Reading a nanobody interface on a putative Klebsiella pneumoniae fimbrial usher

The target is a putative fimbrial usher from Klebsiella pneumoniae, possibly one domain of it; ushers are outer-membrane proteins that help assemble fimbriae.

Target sequence: MSNFWGAVHPTRGAIVRAEYKTAIGHRVLMTLTRPGGKPVPFGAMASLLKSEENASIVGDGGEVLLSGLPQKGTLQVKWGNGQGQETTCRADYIAHKSAGASGLWNATSVCQ

The binder is a nanobody, a single antibody domain with three variable loops, CDR1 to CDR3, on a conserved framework.

Starting binder sequence: EVQLVESGGGLVQAGGSLRLSCVASGITSKNRPLAWYRQPPGNERDWVATILRAQVLYADSVKGRFTVSRDNAKNTLYLQMNSLEPEDTATYYCWDFRHTIWGQGTLVTVSS

This is the structural model for those sequences.
Amino acid sequence: MSNFWGAVHPTRGAIVRAEYKTAIGHRVLMTLTRPGGKPVPFGAMASLLKSEENASIVGDGGEVLLSGLPQKGTLQVKWGNGQGQETTCRADYIAHKSAGASGLWNATSVCQ
Amino acid sequence: EVQLVESGGGLVQAGGSLRLSCVASGITSKNRPLAWYRQPPGNERDWVATILRAQVLYADSVKGRFTVSRDNAKNTLYLQMNSLEPEDTATYYCWDFRHTIWGQGTLVTVSS
Repeated sequence: MSNFWGAVHPTRGAIVRAEYKTAIGHRVLMTLTRPGGKPVPFGAMASLLKSEENASIVGDGGEVLLSGLPQKGTLQVKWGNGQGQETTCRADYIAHKSAGASGLWNATSVCQ
Repeated sequence: EVQLVESGGGLVQAGGSLRLSCVASGITSKNRPLAWYRQPPGNERDWVATILRAQVLYADSVKGRFTVSRDNAKNTLYLQMNSLEPEDTATYYCWDFRHTIWGQGTLVTVSS
């Protein structure tokens, strides 16, 4: 498996142009529920669908703080169930700025 | 293929300590997202803790008594269990979020 990327580049001119195109990320407090209204389980892992770079661990009430997220996207959430099997679901989200001065964004989504 | 092997279980008196190990082999990548689960006799598996990079979350029942740590060079996840109670008796499993595999488990028995 190749490691990732993110290393500092020695020639700064070229790096400056590449960094200028880096996607803007947000800190999003995500509230995730399952169909039927139960929260996603405490201890689950949530990440963007194709990248674990921004993954975080789901806390109480299905809440998870993710950093570096685009304003909208799709999360994949995984956990082990009581039967010793994997459970996974996907949640499409659109984040909105929080009221106040926190700089935090919020989203609520159903993970299915 | 990735394999997970738990070890370190045994019989211990209430109030004692044990350290469990989970060695991952096969495909390796650092900062692998992993979890500990446990299955008390006759019951379903319960989540114990999840580690993702530097973030660790614990189930309320073990918070303050159990500590997860990791040695990336050895592909090993540890569970330090202190102040053990009879209710901690279970087979302990580690679980790999990326490949959705389980180890074979290691039995911990806590006597009164």

Residues are numbered sequentially along each chain as shown. Structures and outcomes alike are computed by a model rather than measured in an assay, so whether any of these proteins really binds is unknown.

The modelled site on the target is mostly strand, with F42, E52, E53, G82 and Q83 in loops. It mixes greasy side chains (F42, M45, I57, W79) with charged ones (E52, E53, E86, K78) and exposed backbone. In the starting design, CDR2 lies over M45 and the A55 to I57 stretch, while CDR3 reaches K78, E86 and E52. The binder's framework residues Y37, E44, R45, W47 and W102 also touch the target, mainly around G80 to G84. Each variant below changes the working design, the best one so far.

What happens if a greasy CDR2 side chain becomes small and polar? The edit is L52S. In the starting design, the binder's L52 packs against the target's M45, A55, S56 and I57.

Prediction: the predicted effect is negative, and L52 stays. S52 still touches M45 and I57 but loses A55 and S56, and the neighboring R53 loses its hydrogen bond to the backbone of A55. Probably serine is too small and polar to replace leucine's greasy surface.

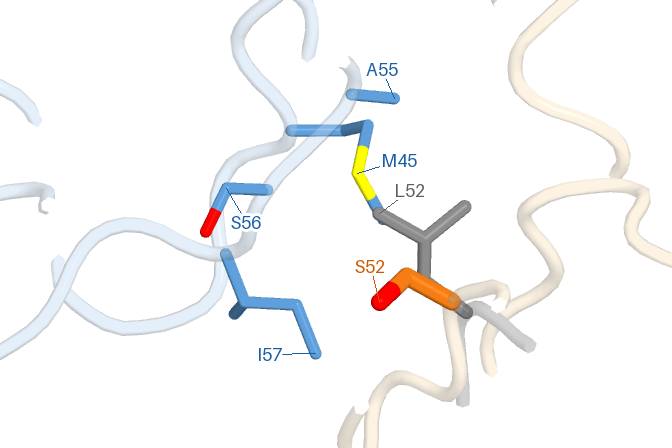
Close-up of L52S with the target's M45, A55, S56 and I57; the old side chain is gray, the new one orange and the target's residues blue. Each close-up shows one of several predicted models, with close polar atoms joined by dashes; the text follows the consensus of the predictions, so the two can differ.

If smaller is one direction, what about larger? L52F puts an aromatic ring where L52 covers the same four target residues.

Prediction: strongly negative is the predicted effect, so L52 is kept. The model no longer settles on a reliable placement for the binder, leaving no new contacts to read. A plausible reason is that the bulkier ring does not fit in this setting.

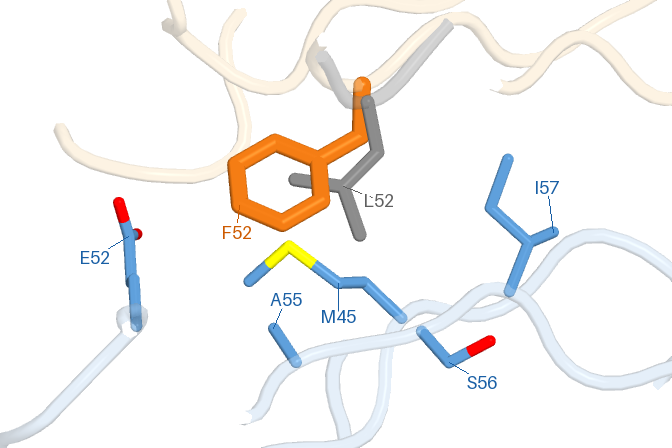
Close-up of L52F with the target's M45, E52, A55, S56 and I57.

Can the far end of CDR2 take a polar side chain? The edit is L57N. The binder's L57 packs on the target's F42 and I57, both greasy.

Prediction: the predicted effect is again negative, and L57 remains. N57 keeps I57 but loses F42. Asparagine's short, polar side chain likely offers these neighbors little.

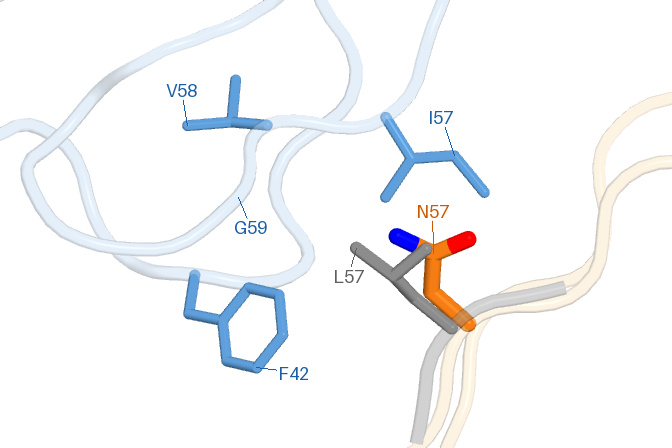
Close-up of L57N with the target's F42, I57, V58 and G59.

Next door, does one extra carbon matter? V56I enlarges a CDR2 residue that only grazes the target's I57.

Prediction: there is almost no predicted effect, and V56 stays. I56 makes no lasting contact with the target. Both side chains are greasy and similar in size, which fits so small a change.

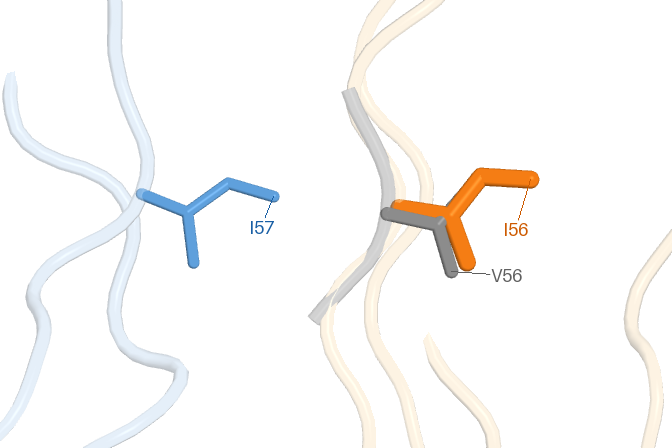
Close-up of V56I with the target's I57.

What of a residue that touches nothing? S29N changes a CDR1 position with no steady contact to the target.

Prediction: the predicted effect is close to neutral, and the working design keeps S29. N29 finds no steady partner either, so one polar residue has probably replaced another away from the interface.

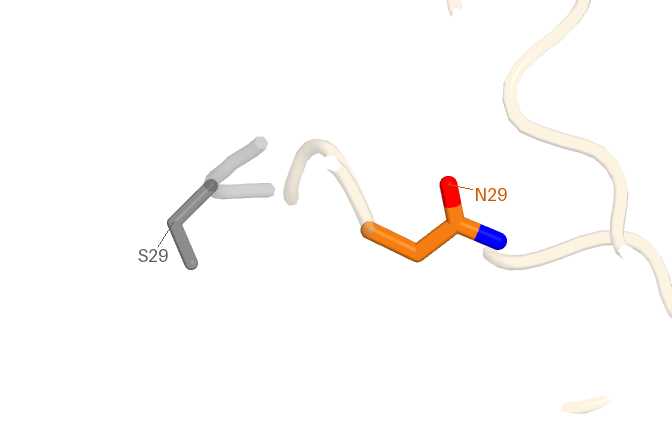
Close-up of S29N, with the earlier binder laid onto the new pose and no target residue near enough to be drawn.

Back at position 57, what would a large aromatic side chain do? The edit is L57Y, replacing the leucine that packs on the target's F42 and I57.

Prediction: the predicted effect is positive, and Y57 joins the working design. The contacts do not explain why. Y57 touches I57 but not F42, and although the binder's Y37 gains N81, E44 loses its packing on G82, while R45 loses its backbone hydrogen bond there and its packing on G84.

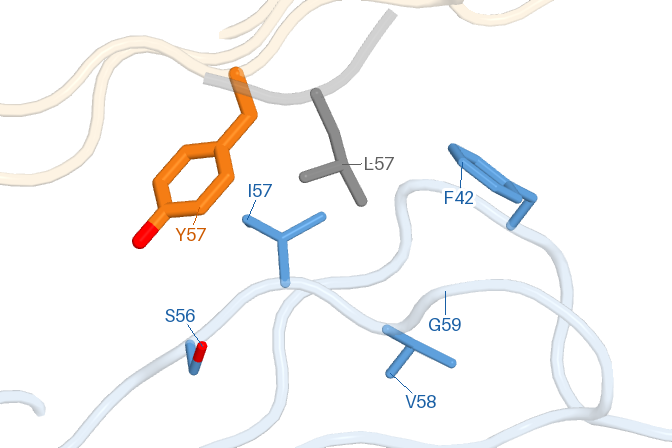
Close-up of L57Y with the target's F42, S56, I57, V58 and G59.

Can position 57 change again, together with a charged residue in CDR3? This variant carries Y57K and R98W. Y57 packs on the target's I57; R98 packs on E52 and forms a salt bridge with it.

Prediction: together the two edits have a positive predicted effect, and both are carried forward. The modelled pose shifts. K57 now lies along F42, I57, V58 and G59, while W98 packs on M45 and E52. The binder's R32 takes up a salt bridge with E52, and E44 and R45 regain their contacts with G82. Lysine's long chain may help it span several neighbors, but the pair cannot be split to assign credit.

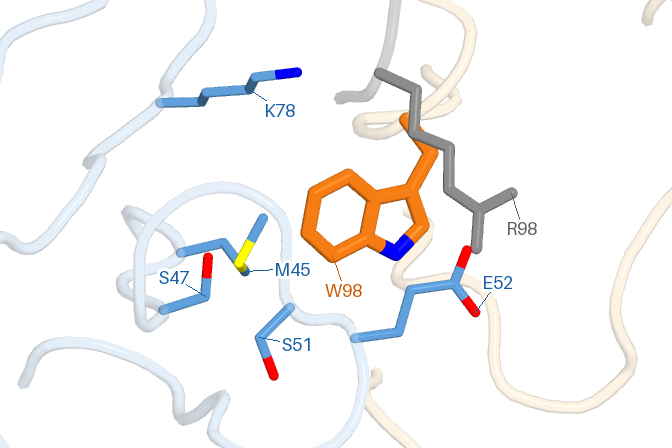
Close-up of R98W with the target's M45, S47, S51, E52 and K78.

Does phenylalanine at position 52 behave differently in this shifted pose? It returns here as L52F, alongside K57I. L52 now packs on the target's A55, S56 and I57, and K57 on F42, I57, V58 and G59.

Prediction: the predicted effect is roughly neutral, and neither edit is kept. F52 covers M45, A55, S56 and I57, while I57 of the binder reaches only F42 and I57 of the target. R53 moves its hydrogen bond from the backbone of A55 to that of E53, and Q55 loses its hydrogen bonds. Gains and losses may offset each other, though the separate effects stay unknown.

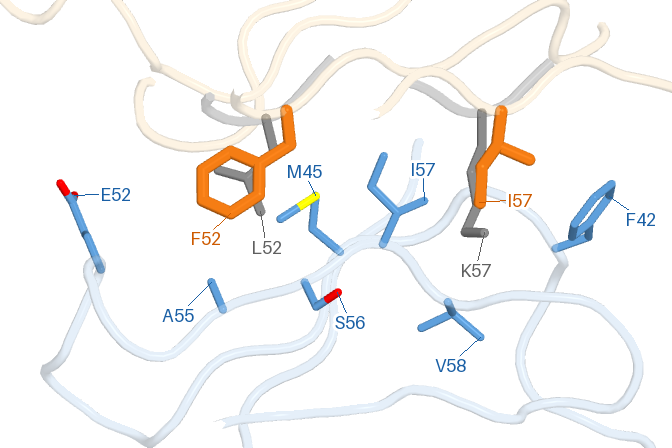
Close-up of L52F and K57I with the target's F42, M45, E52, A55, S56, I57 and V58.

What does a lone hydroxyl contribute? T50V swaps a CDR2 threonine for a greasy residue of similar size. T50 hydrogen-bonds to the backbone of the target's G43 and packs on I57.

Prediction: strongly negative, by the model's estimate, so T50 stays. V50 still packs on I57, but the hydrogen bond to G43 is gone, and so is the salt bridge between the binder's R32 and E52. Valine's side chain cannot form hydrogen bonds, which probably matters here.

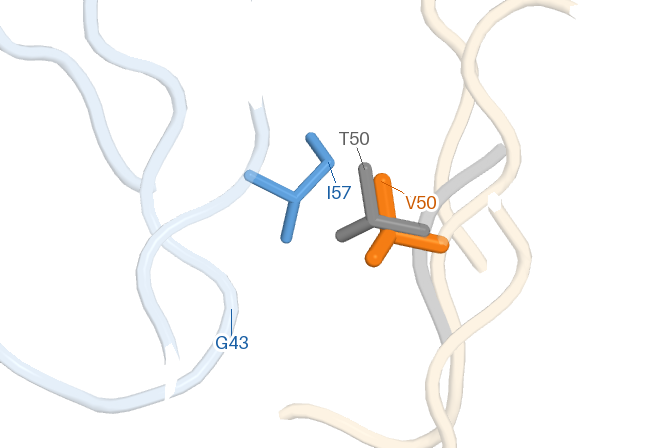
Close-up of T50V with the target's G43 and I57.

Can a greasy residue at 53 be paired with an added hydroxyl at 97? The edits are R53L in CDR2 and F97Y in CDR3. R53 hydrogen-bonds to the backbone of the target's A55. F97 packs on M45 and K78, and its own backbone hydrogen-bonds to K78.

Prediction: the combined predicted effect is negative, and both edits are dropped. L53 has no steady contact. Y97 keeps what F97 had and adds a hydrogen bond to the backbone of G43, but T100 loses its hydrogen bond to E86. Leucine cannot replace arginine's polar contact, yet the pair does not show which edit costs more.

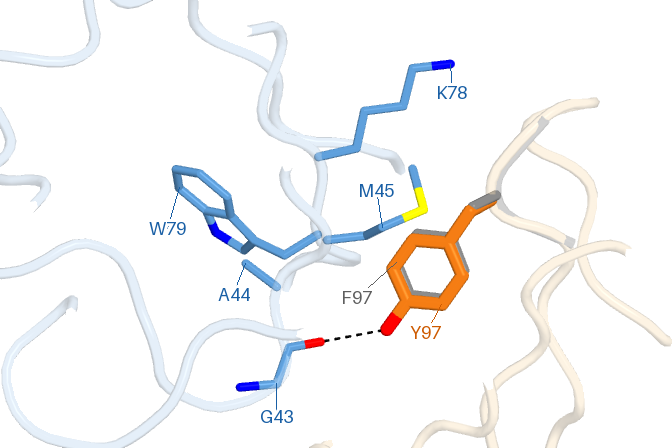
Close-up of F97Y with the target's G43, A44, M45, K78 and W79.

What if two polar CDR2 residues both turn greasy? The variant has R53V and Q55F. R53 bonds to the backbone of the target's A55; Q55 hydrogen-bonds to S56 and to the backbone of I57, and packs on I57.

Prediction: the pair has a strongly negative predicted effect, and R53 and Q55 remain. V53 makes no steady contact and F55 only grazes A55. The binder's E44 and R45 also lose contacts at G82 and G84. Losing polar side chains that hydrogen-bond is a likely cost, though it cannot be divided between the edits.

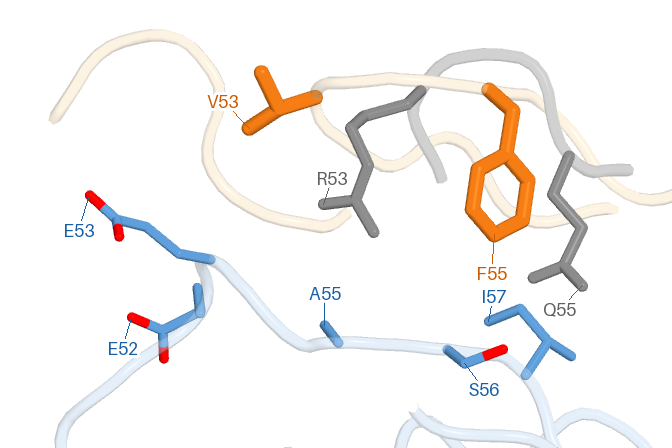
Close-up of Q55F and R53V with the target's E52, E53, A55, S56 and I57.

Would an acid be tolerated beside another acid? T100D is in CDR3, where T100 packs on the target's E86 and hydrogen-bonds to it.

Prediction: the predicted effect is positive, and D100 joins the working design. This is surprising on charge alone, since D100 packs on E86 with a like charge close by and the hydrogen bond is lost. The contacts do not explain the gain.

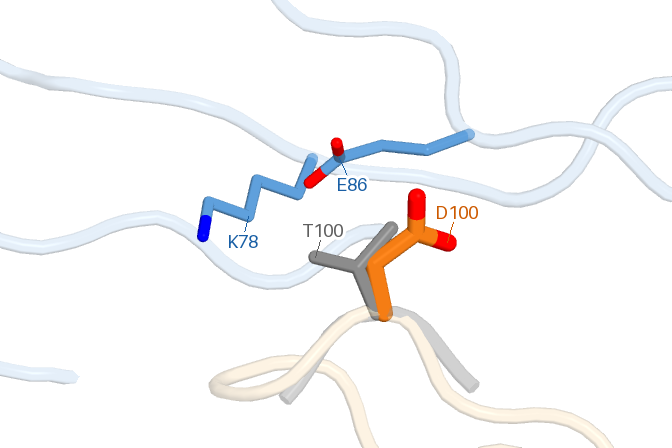
Close-up of T100D with the target's K78 and E86.

Can a charged chain stand in for the CDR3 ring at 97? The edit is F97K. F97 packs on the target's M45 and K78, with a backbone hydrogen bond to K78.

Prediction: the model expects a strongly negative effect, and F97 stays. No dependable placement emerges, so there are no new contacts to describe. Lysine lacks the aromatic ring and would bring a positive charge towards K78, a plausible source of trouble.

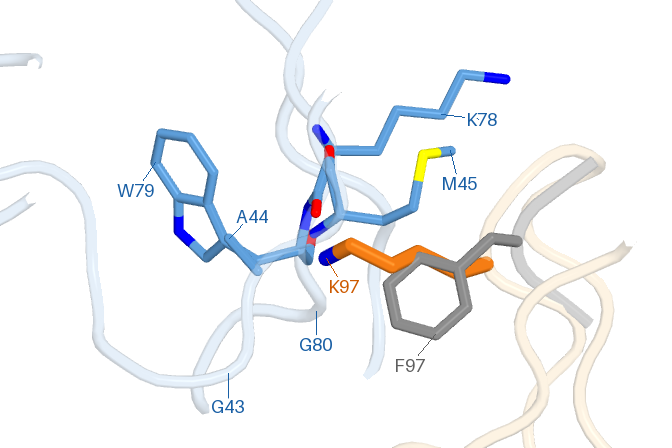
Close-up of F97K, laid onto the earlier design's pose, with the target's G43, A44, M45, K78, W79 and G80.

Is one long, positive side chain as good as another at 57, and does CDR1 need its proline? This variant combines P33G and K57R. P33 packs on the target's M45, and K57 on F42, I57, V58 and G59.

Prediction: the predicted effect is about neutral, and neither edit is adopted. G33 loses steady contact, while R57 keeps all four neighbors and adds hydrogen bonds to the backbone of I57 and V58. W98 also gains A55. Similar charge and length may let arginine replace lysine, but the pairing could hide opposing effects.

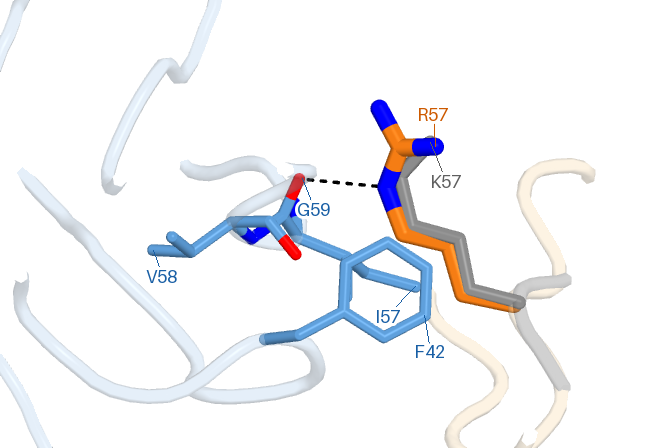
Close-up of K57R with the target's F42, I57, V58 and G59.

How much does the CDR3 tryptophan matter? W98N replaces a large ring that packs on the target's M45 and E52 with a small polar side chain.

Prediction: little changes in the predicted effect, and W98 is retained. N98 gives up M45 but hydrogen-bonds to E52. That polar contact may make up for the lost packing.

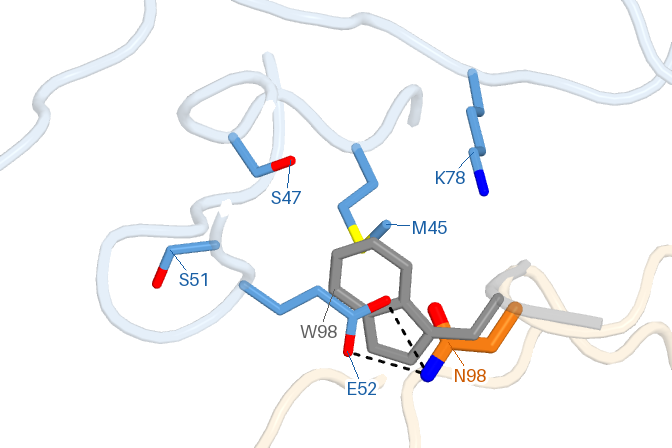
Close-up of W98N with the target's M45, S47, S51, E52 and K78.

Does position 53 need arginine itself? R53K keeps the positive charge on a residue that hydrogen-bonds to the backbone of the target's A55.

Prediction: near neutral again, so R53 stays. K53 hydrogen-bonds to the backbone of E53 instead. Either long, positive side chain can apparently find a polar partner here.

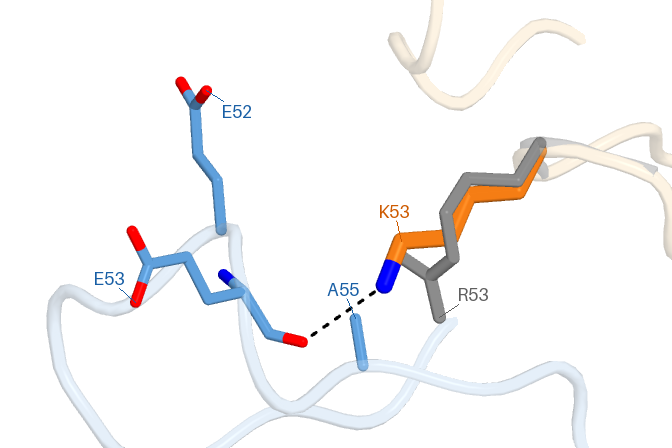
Close-up of R53K with the target's E52, E53 and A55.

Could a larger greasy residue in CDR1 change the picture for valine at 50? The edits are P33L and T50V. P33 packs on the target's M45; T50 bonds to the backbone of G43 and packs on I57.

Prediction: the predicted effect is strongly negative, and both edits are rejected. The model finds no reliable pose. T50V alone already had a strongly negative predicted effect, so the lost hydrogen bonding may suffice, and the share of P33L stays unclear.

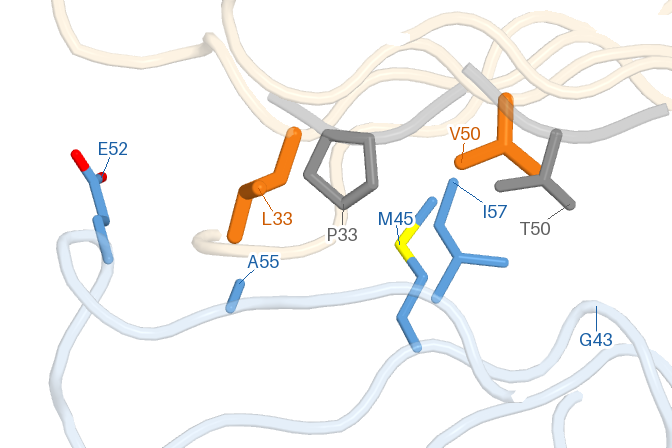
Close-up of T50V and P33L with the target's G43, M45, E52, A55 and I57.

If position 50 needs polarity, will a longer polar side chain do? The edit is T50Q, at the same threonine beside the target's G43 and I57.

Prediction: the predicted effect is strongly negative, and T50 remains. Again no trustworthy placement appears. Glutamine can hydrogen-bond, so its extra length is the likelier problem.

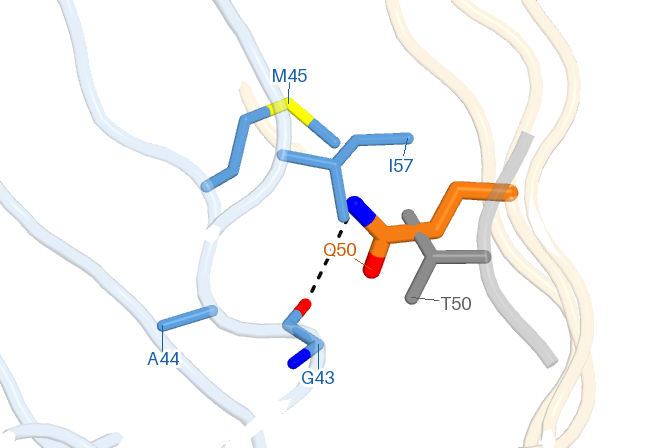
Close-up of T50Q with the target's G43, A44, M45 and I57.

The working design is now the overall best. It differs from the start by L57K, R98W and T100D, and the predicted effect of the three together is strongly positive.

Final binder sequence: EVQLVESGGGLVQAGGSLRLSCVASGITSKNRPLAWYRQPPGNERDWVATILRAQVKYADSVKGRFTVSRDNAKNTLYLQMNSLEPEDTATYYCWDFWHDIWGQGTLVTVSS

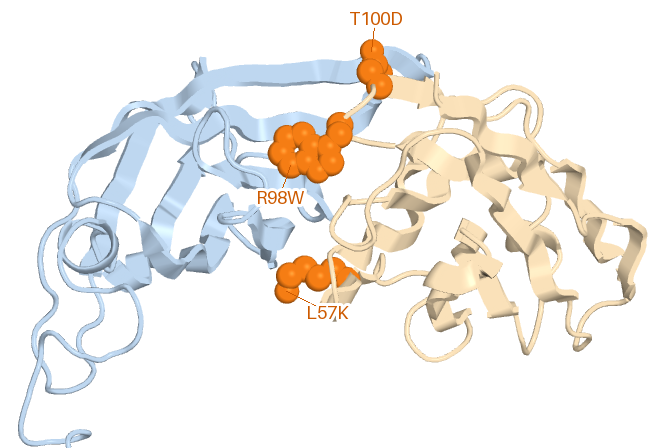
The whole final complex, with the target pale blue, the binder pale orange and the side chains that differ from the start shown as orange spheres.

What does this target want from a binder? The predictions most clearly favor threonine at 50, small and able to hydrogen-bond to G43: valine and glutamine both fare far worse. At 97 they favor an aromatic ring over M45 and K78, and disfavor lysine; tyrosine was only tried alongside R53L. At 52 they favor leucine over serine against the A55 to I57 stretch. Phenylalanine there looks poor in the starting design but tolerable beside K57I in the shifted pose.

Position 57, near F42 and I57, is more permissive. Asparagine looks poor and tyrosine helpful, while lysine, arginine and isoleucine were judged only in pairs. At 53, a long positive side chain that reaches the target's backbone seems suitable; greasy replacements appeared only in unfavorable pairs, one of which also removed Q55. Position 98 accepts tryptophan or asparagine near E52, and aspartate is favored at 100 for reasons the contacts do not show. The predictions therefore advise keeping the polar contacts of CDR2 and the CDR3 ring at 97, and avoiding oversized or purely greasy side chains at 50.